Designing a minibinder against a Paenibacillus mRNA interferase

The target is an mRNA interferase from Paenibacillus, with this sequence: MISKENEIRRYDLYLADLGEPDKDSSVQGGTRPVVVVSNDMGNKYSPLVFVVPVTSSATKKRLPTHVEIKAEKTGIAKDSTILFEQIITIPKKQLKYKLLSLPGELKQDMDKAYLVSTGLNEYIKF

The starting design is a 90-residue minibinder: DEEEDEEILRNARRYAKFIAKLAKNIKNPEERRKVLRTRLTGFVIWLINEGDDDDDDDDDDDDDEEEEDERVKRIVEKVMEFYEEEVKNQ

Folding the sequences together gives this model.
């Protein structure tokens, strides 16, 4: 089922514009794929969201904060990895294009990676 | 460039098929096409930016968005045409 284009939901995959005004910060801008990881109450009412990046490159070493997205299960071009150790906060308006809602079968893996990245896996059993 | 566009087109067609299956719950055909086009546009942008290699050089000056927009539109329209054919064959 496809969600409405205007609704930002936890674990949606988006292209986000990370080019910031005032380029003196040296970070190159551009659109990059990200996964929304903030909760849906915040996604609805806050001007900010938390996101994690997605890369199609094989990472040098697999971390417990990495979640793989298989191309055959999602329709994306290449197998990709969600990097839960790289959580950042961005303004909601920088989410430009919703690509898809990640399949529910990945939800537990993403929950686990998020708990690991924040250290909460020590208190919450899987 | 044409080889790269062909690979991008192939991947975008696969993505469009995937999204079309998810969008079957949208009863209005025109609304369904609009959703497909919007999602496809973002996906093609992703493919172009990350399709494979990169000369990586951060120096991109004002290689501007107009040229990229036209390339994205061209690919999206080609994939939408493919989809119209596939819908008729179902």
């Amino acid at each position: 089922m496809i969600s409405k284009e205007n609704e930002i939901r936890r674990y949606d995959l988006y292209l986000a514009d990370l080019g910031e005004p005032d380029k003196d910060s040296s970070v190159q801008g551009g659109t990059r794929p990200v996964v929304v990881v903030s909760n849906d109450m915040g996604n609805k009412y806050s001007p900010l969201v938390f996101v994690v990046p997605v890369t199609s490159s094989a990472t040098k070493k697999r971390l417990p904060t990495h979640v793989e997205i298989k191309a055959e299960k999602t329709g994306i071009a290449k197998d990709s990895t969600i990097l839960f150790e790289q959580i950042i906060t961005i303004p909601k308006k920088q989410l430009k294009y919703k690509l898809l809602s990640l399949p529910g079968e990945l939800k537990q893996d993403m929950d686990k990676a998020y708990l690991v990245s924040t250290g909460l896996n020590e208190y919450i059993k899987f | 460039d044409e080889e790269e566009d062909e690979e991008i087109l192939r991947n975008a067609r696969r993505y469009a098929k995937f999204i079309a299956k998810l969008a079957k719950n949208i009863k209005n055909p025109e609304e369904r096409r609009k959703v497909l086009r919007t999602r496809l546009t973002g996906f093609v942008i992703w493919l172009i930016n990350e399709g494979d290699d990169d000369d990586d050089d951060d120096d991109d000056d004002d290689d501007d968005e107009e040229e990229e927009d036209e390339r994205v539109k061209r690919i999206v329209e080609k994939v939408m045409e493919f989809y119209e054919e596939e819908v008729k064959n179902q």

Every structure and every effect on binding described here is computed by a model, not measured.

Round 1 makes N11M in the binder's first helix, and the predicted grip on the target neither tightens nor loosens. Asn11 rests against target Ala77, and methionine does the same. New contacts appear elsewhere, with target Ile2 and the backbone of Lys98, but bring no clear benefit. The starting design stays.

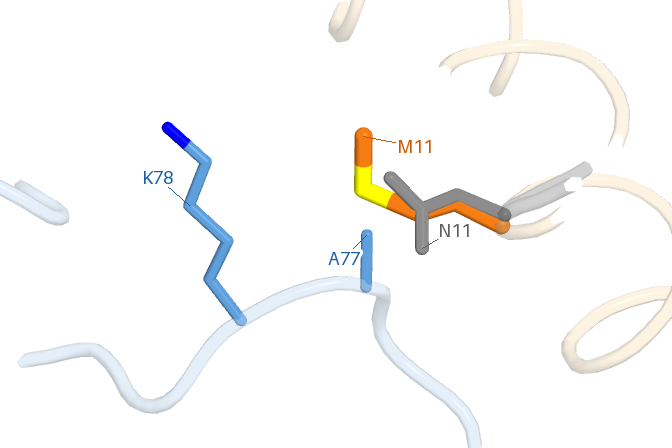
N11M beside target Ala77 and Lys78, with the old side chain in gray, the new one in orange and target residues in blue. Dashes in these pictures mark polar contacts in a single prediction; only those that persist from model to model count as bonds in the text.

Round 2 introduces F18K and D58A, which together are predicted to preserve binding. Phe18, in the first helix, lies across target Lys73, Thr74 and Gly75, whereas lysine only grazes Gly75. Binder position 58 is in a loop and has no lasting target contact in either form. The contacts do not explain why losing the ring costs so little. Neither mutation is kept.

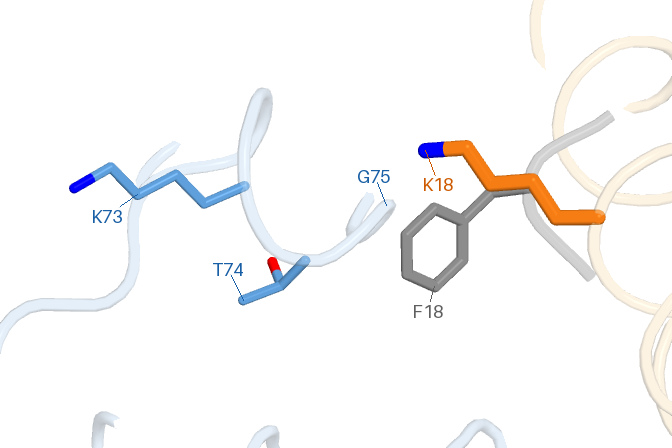
F18K with target Lys73, Thr74 and Gly75.

For R14Y in round 3, the prediction is that binding stays level. Arg14, also in the first helix, gives up a hydrogen bond to the backbone of target Ala77, while the new tyrosine settles against Gly75, as does binder Tyr15. Packing may offset the lost polar contact. The starting design remains the best so far.

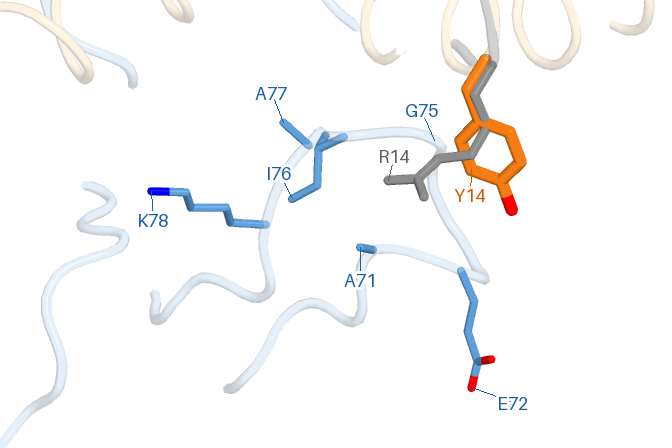
R14Y with target Ala71, Glu72 and Gly75 through Lys78.

Round 4 combines Y15S and D54E, and the model signals a large gain in affinity. In the first helix, Tyr15 hydrogen-bonds to the backbone of target Leu99, while the much smaller serine bonds to that of Gly75. Binder Arg14 now reaches target Ala71 and forms a salt bridge with Glu72, which binder Phe18 also touches. Removing bulk may let the helix sit better against this stretch. Position 54, in the second helix, makes no stable contact before or after, but neither mutation is tested alone, so the credit belongs to the pair. Both are carried forward.

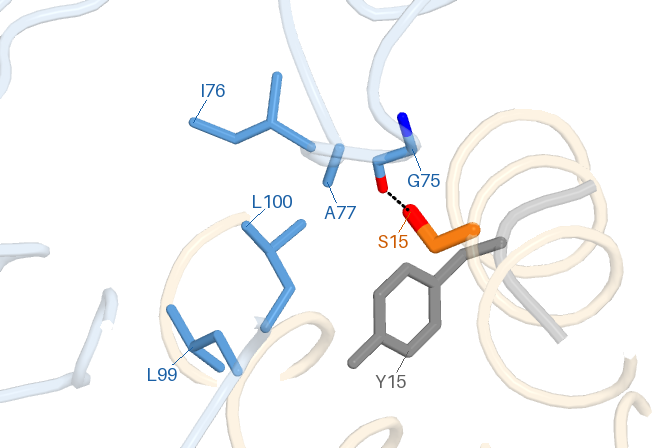
Y15S with target Gly75, Ile76, Ala77, Leu99 and Leu100.

Round 5's variant, W46V, shows a large loss of predicted affinity. From the second helix, Trp46 spans target Leu15, Pro33, Ile76, Ala77 and Lys78. With valine, the model finds no reliable placement for the binder. Valine is hydrophobic too, but probably far too small to cover this surface. Trp46 stays.

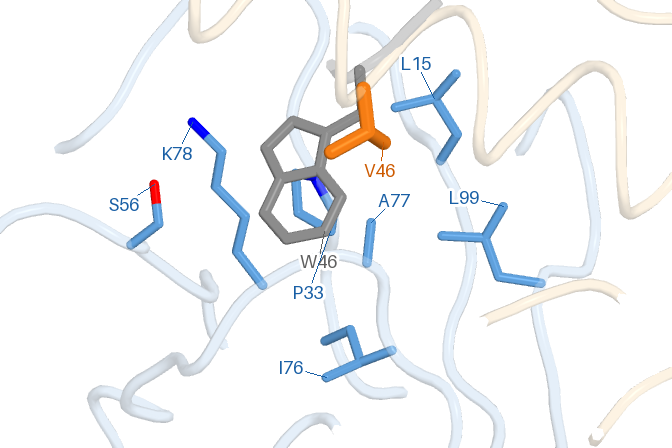
W46V with target Leu15, Pro33, Ile76, Ala77 and Lys78.

In round 6, F18Y with F43E sharply loosens the predicted grip. Tyr18 keeps most of the packing of Phe18 but no longer touches target Glu72, and binder Arg14 loses its salt bridge. Phe43, in the second helix, sits on target Ile76, Ala77, Leu99 and Leu100. Glutamate loses Leu100 and adds a hydrogen bond to the Ala77 backbone. Placing a charge among nonpolar side chains is usually costly, though either mutation could be responsible. Both are dropped.

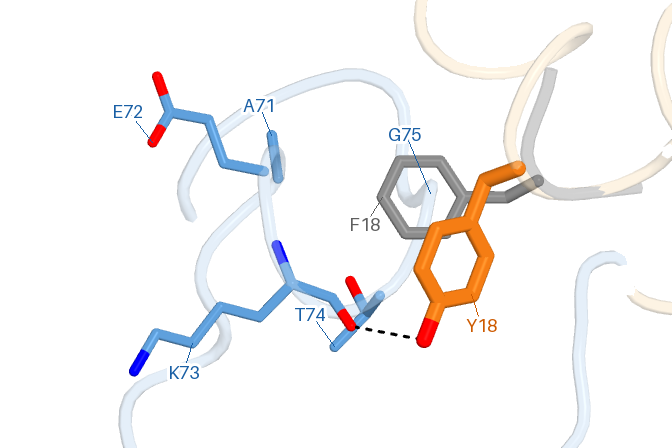
F18Y with target Ala71 through Gly75.

Built into the best design so far in round 7, R14L is expected to preserve binding. Leucine still touches target Ala71 but gives up the arginine's salt bridge with Glu72 and its hydrogen bond to the Ala77 backbone, while binder Asn11 regains contact with Ala77. Those polar links look dispensable, perhaps because water competes for them. The mutation is not adopted.

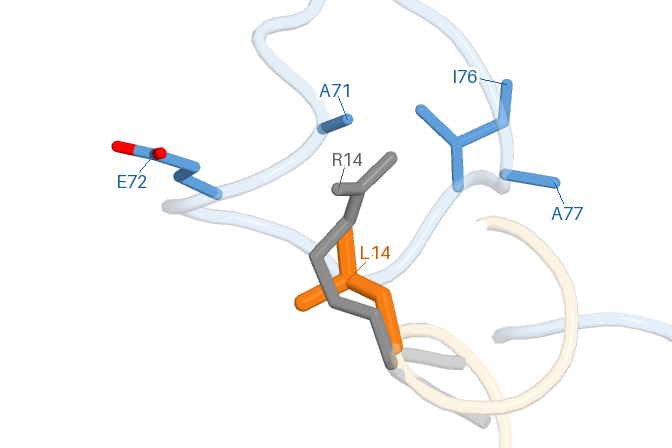
R14L with target Ala71, Glu72, Ile76 and Ala77.

The prediction for F43M in round 8 is that binding goes down. Methionine touches target Ile76, Ala77, Leu99 and Leu100, just as phenylalanine does. The salt bridge from binder Arg14 disappears, but round 7 suggests that this matters little. More plausibly, a flexible chain fills this site less well than a flat, rigid ring. Phe43 stays.

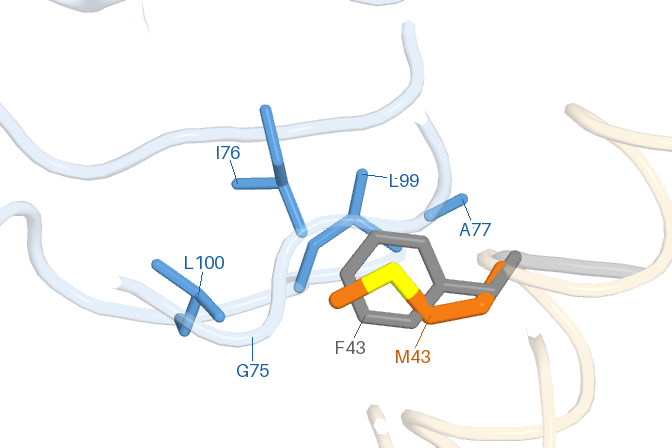
F43M with target Ile76, Ala77, Leu99 and Leu100.

Round 9 tries E50Y, which points to a large drop in predicted affinity. Glu50, in the second helix, hydrogen-bonds to target Ser56. Tyrosine instead lies against target Arg32, with a backbone hydrogen bond to Lys78, and the binder shifts on the target. The bulky ring may not fit the original arrangement, and the new contacts apparently fail to compensate. Glu50 is retained.

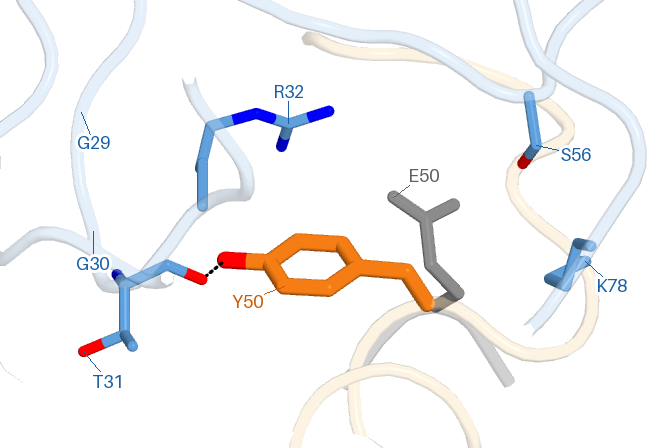
E50Y with target Arg32, Ser56 and Lys78.

Round 10's variant, F43S, has lower predicted affinity. Serine only brushes target Ala77 and Leu99, and loses the ring's contacts with Ile76 and Leu100. A small polar side chain presumably leaves this hydrophobic patch poorly covered. The mutation is discarded.

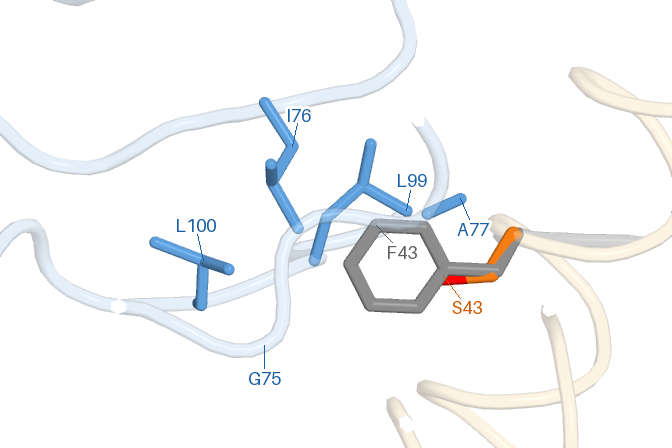
F43S with target Ile76, Ala77, Leu99 and Leu100.

Round 11 pairs F18Y with I45L, and the modelled grip becomes much looser. Leu45, in the second helix, touches target Leu15 and Tyr97 just as isoleucine does. Tyr18 again misses target Glu72, and binder Arg14 loses both its Ala71 contact and its salt bridge. Since rounds 6 and 11 share F18Y, the added hydroxyl is a suspect, but it is never tested alone. Neither mutation is kept.

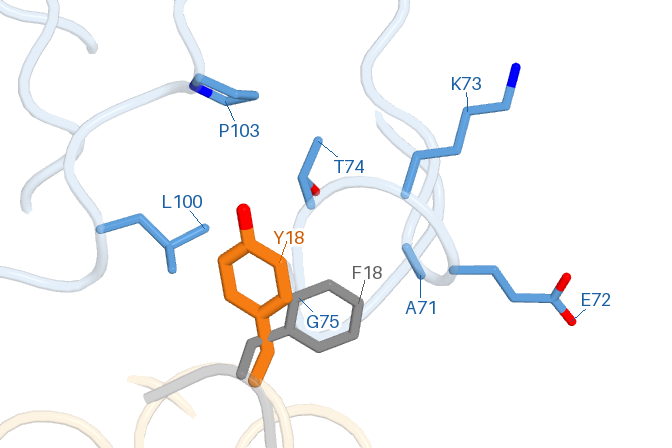
F18Y with target Ala71 through Gly75, Leu100 and Pro103.

Introduced in round 12, R39D is predicted to weaken binding greatly. Arg39, in the second helix, forms a salt bridge with target Glu5 and lies along Lys98 and Leu99, despite sharing the lysine's positive charge. With aspartate, no dependable pose emerges. The short acidic side chain probably loses that packing and may repel Glu5. Arg39 stays.

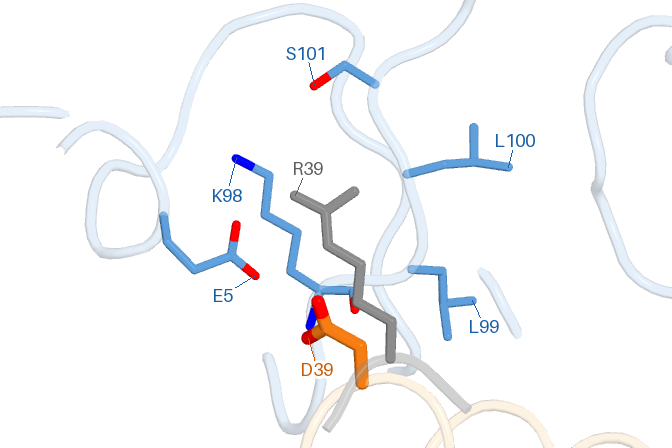
R39D, laid onto the earlier design's pose, with target Glu5, Lys98 and Leu99.

For R14K with R39I in round 13, the computed verdict is that binding falls steeply. Lys14 holds no lasting target contact. Ile39 touches target Ile2 and Leu99 but loses the Glu5 salt bridge and the packing on Lys98, and binder Val35, Thr41 and Phe43 also lose contacts. Since position 14 tolerates other replacements, R39I is the likelier cause, although this round cannot separate the two. Both are dropped.

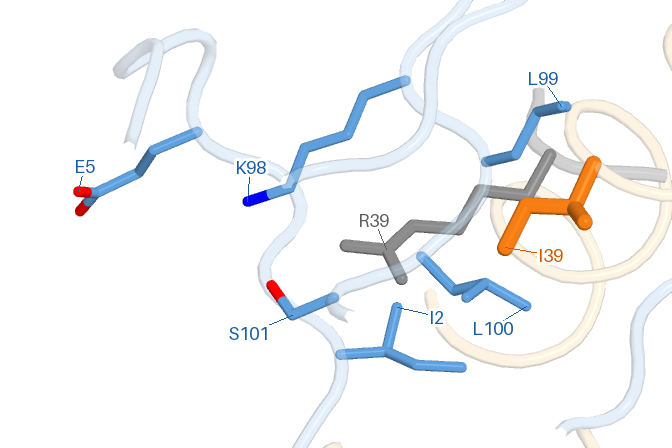
R39I with target Ile2, Glu5, Lys98 and Leu99.

Round 14 makes E65K, and the model suggests little effect on affinity. This position, in the binder's third helix, has no stable target contact with either side chain, which probably explains why reversing its charge goes unnoticed. It is not carried forward.

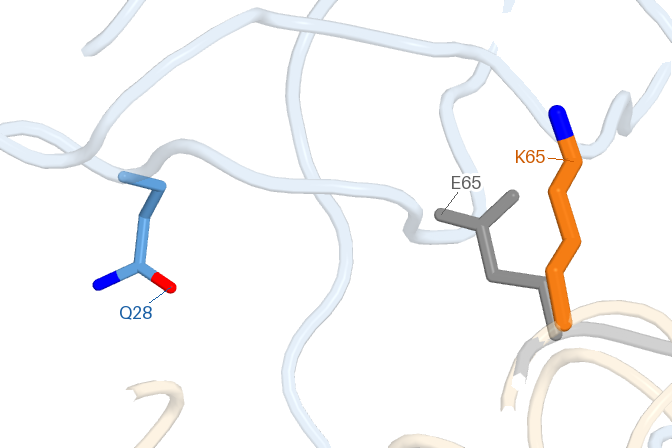
E65K with target Gln28.

Round 15's variant, L22Q, gains predicted affinity. Leu22, in the first helix, makes no lasting contact with the target. Glutamine lies against target Ser101 and hydrogen-bonds to its backbone, and binder Phe43 now also reaches target Leu13. An amide can satisfy an exposed backbone group as leucine cannot, which plausibly accounts for the gain. L22Q joins the best design so far.

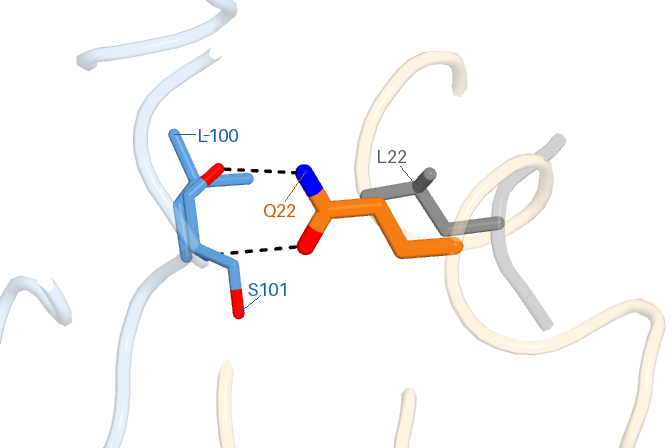
L22Q with target Leu100 and Ser101.

In round 16, F18L with D56V loosens the predicted grip by a wide margin. Leu18 keeps target Thr74 and Gly75 but loses the ring's contact with Lys73. Binder position 56, in a loop, has no stable target contact as aspartate or valine. The contacts point toward position 18, though a pair of mutations cannot settle the matter. Neither is kept.

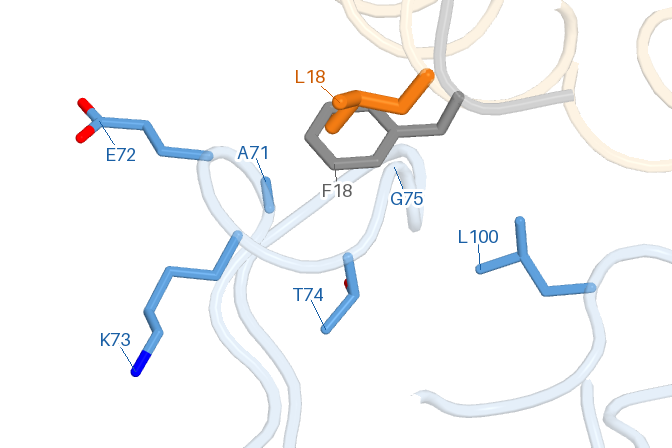
F18L with target Lys73, Thr74 and Gly75.

Placed alone in the best design so far in round 17, F18L is predicted to weaken binding severely. The contact with target Lys73 is lost again, so D56V is not needed to explain the previous result. Yet F18K, with D58A, was tolerated in round 2. One reading is that the ring becomes important only in the arrangement reached after round 4. Phe18 stays.

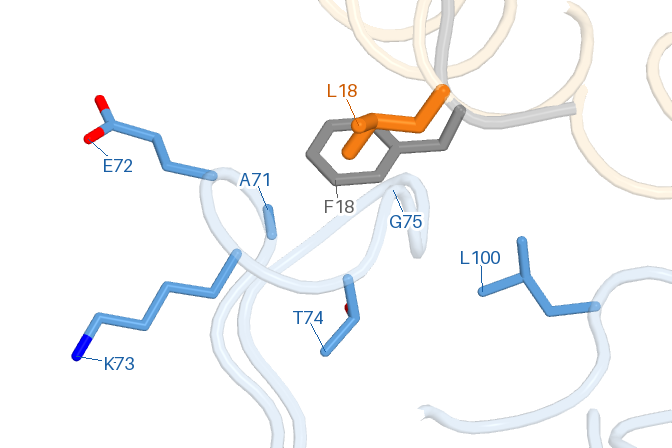
F18L with target Ala71 through Gly75 and Leu100.

The prediction for F43L in round 18 is that binding goes down. Phenylalanine touches target Leu13, Ile76, Ala77, Leu99 and Leu100, whereas leucine keeps only Leu99. Together with methionine and serine, this suggests that the site needs the breadth of the ring as well as hydrophobic character. The mutation is not adopted.

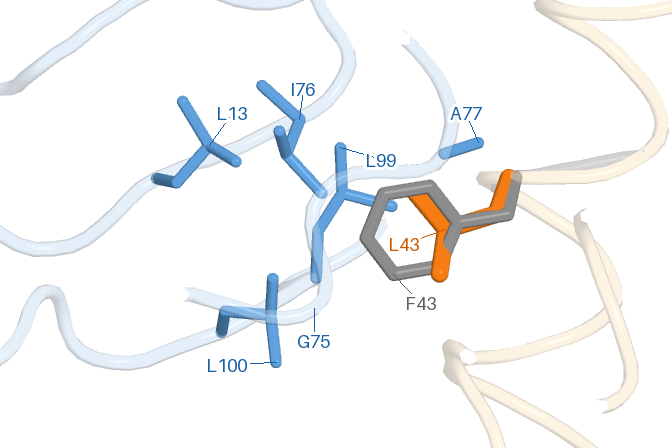
F43L with target Leu13, Ile76, Ala77, Leu99 and Leu100.

The best design overall carries Y15S, L22Q and D54E. It has a confidently modelled interface and is predicted to bind far better than the starting design. Its sequence is: DEEEDEEILRNARRSAKFIAKQAKNIKNPEERRKVLRTRLTGFVIWLINEGDDEDDDDDDDDDDEEEEDERVKRIVEKVMEFYEEEVKNQ

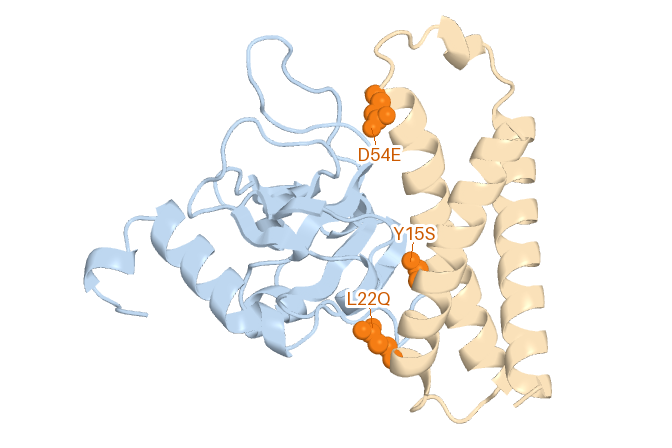
The whole final complex, with the target in pale blue, the binder in pale orange and side chains that differ from the start as orange spheres.

For this target, the predictions favor large aromatic side chains on the binder's second helix: Trp46 over target Leu15, Pro33 and Ile76 through Lys78, and Phe43 over target Leu13, Ile76, Ala77, Leu99 and Leu100. Beside them, they favor the long, positive Arg39, paired with target Glu5 and lying along Lys98 and Leu99, and Glu50, hydrogen-bonded to target Ser56. Binder Ile45 adds packing on target Leu15 and Tyr97, though its own contribution is not isolated.

On the first helix, the predictions favor Phe18 against target Lys73 through Gly75, and polar side chains that reach the target's backbone: Gln22 at Ser101, and the small Ser15 at Gly75, whose benefit is seen only together with D54E. Binder positions 11, 14 and 65 tolerate the single replacements tried. The changes to avoid are smaller or nonaromatic side chains at 43 and 46, an acid at 39, a bulky ring at 50 and, in the improved design, leucine at 18. Tyrosine at 18 and isoleucine at 39 are also suspect, though each is seen only alongside another mutation.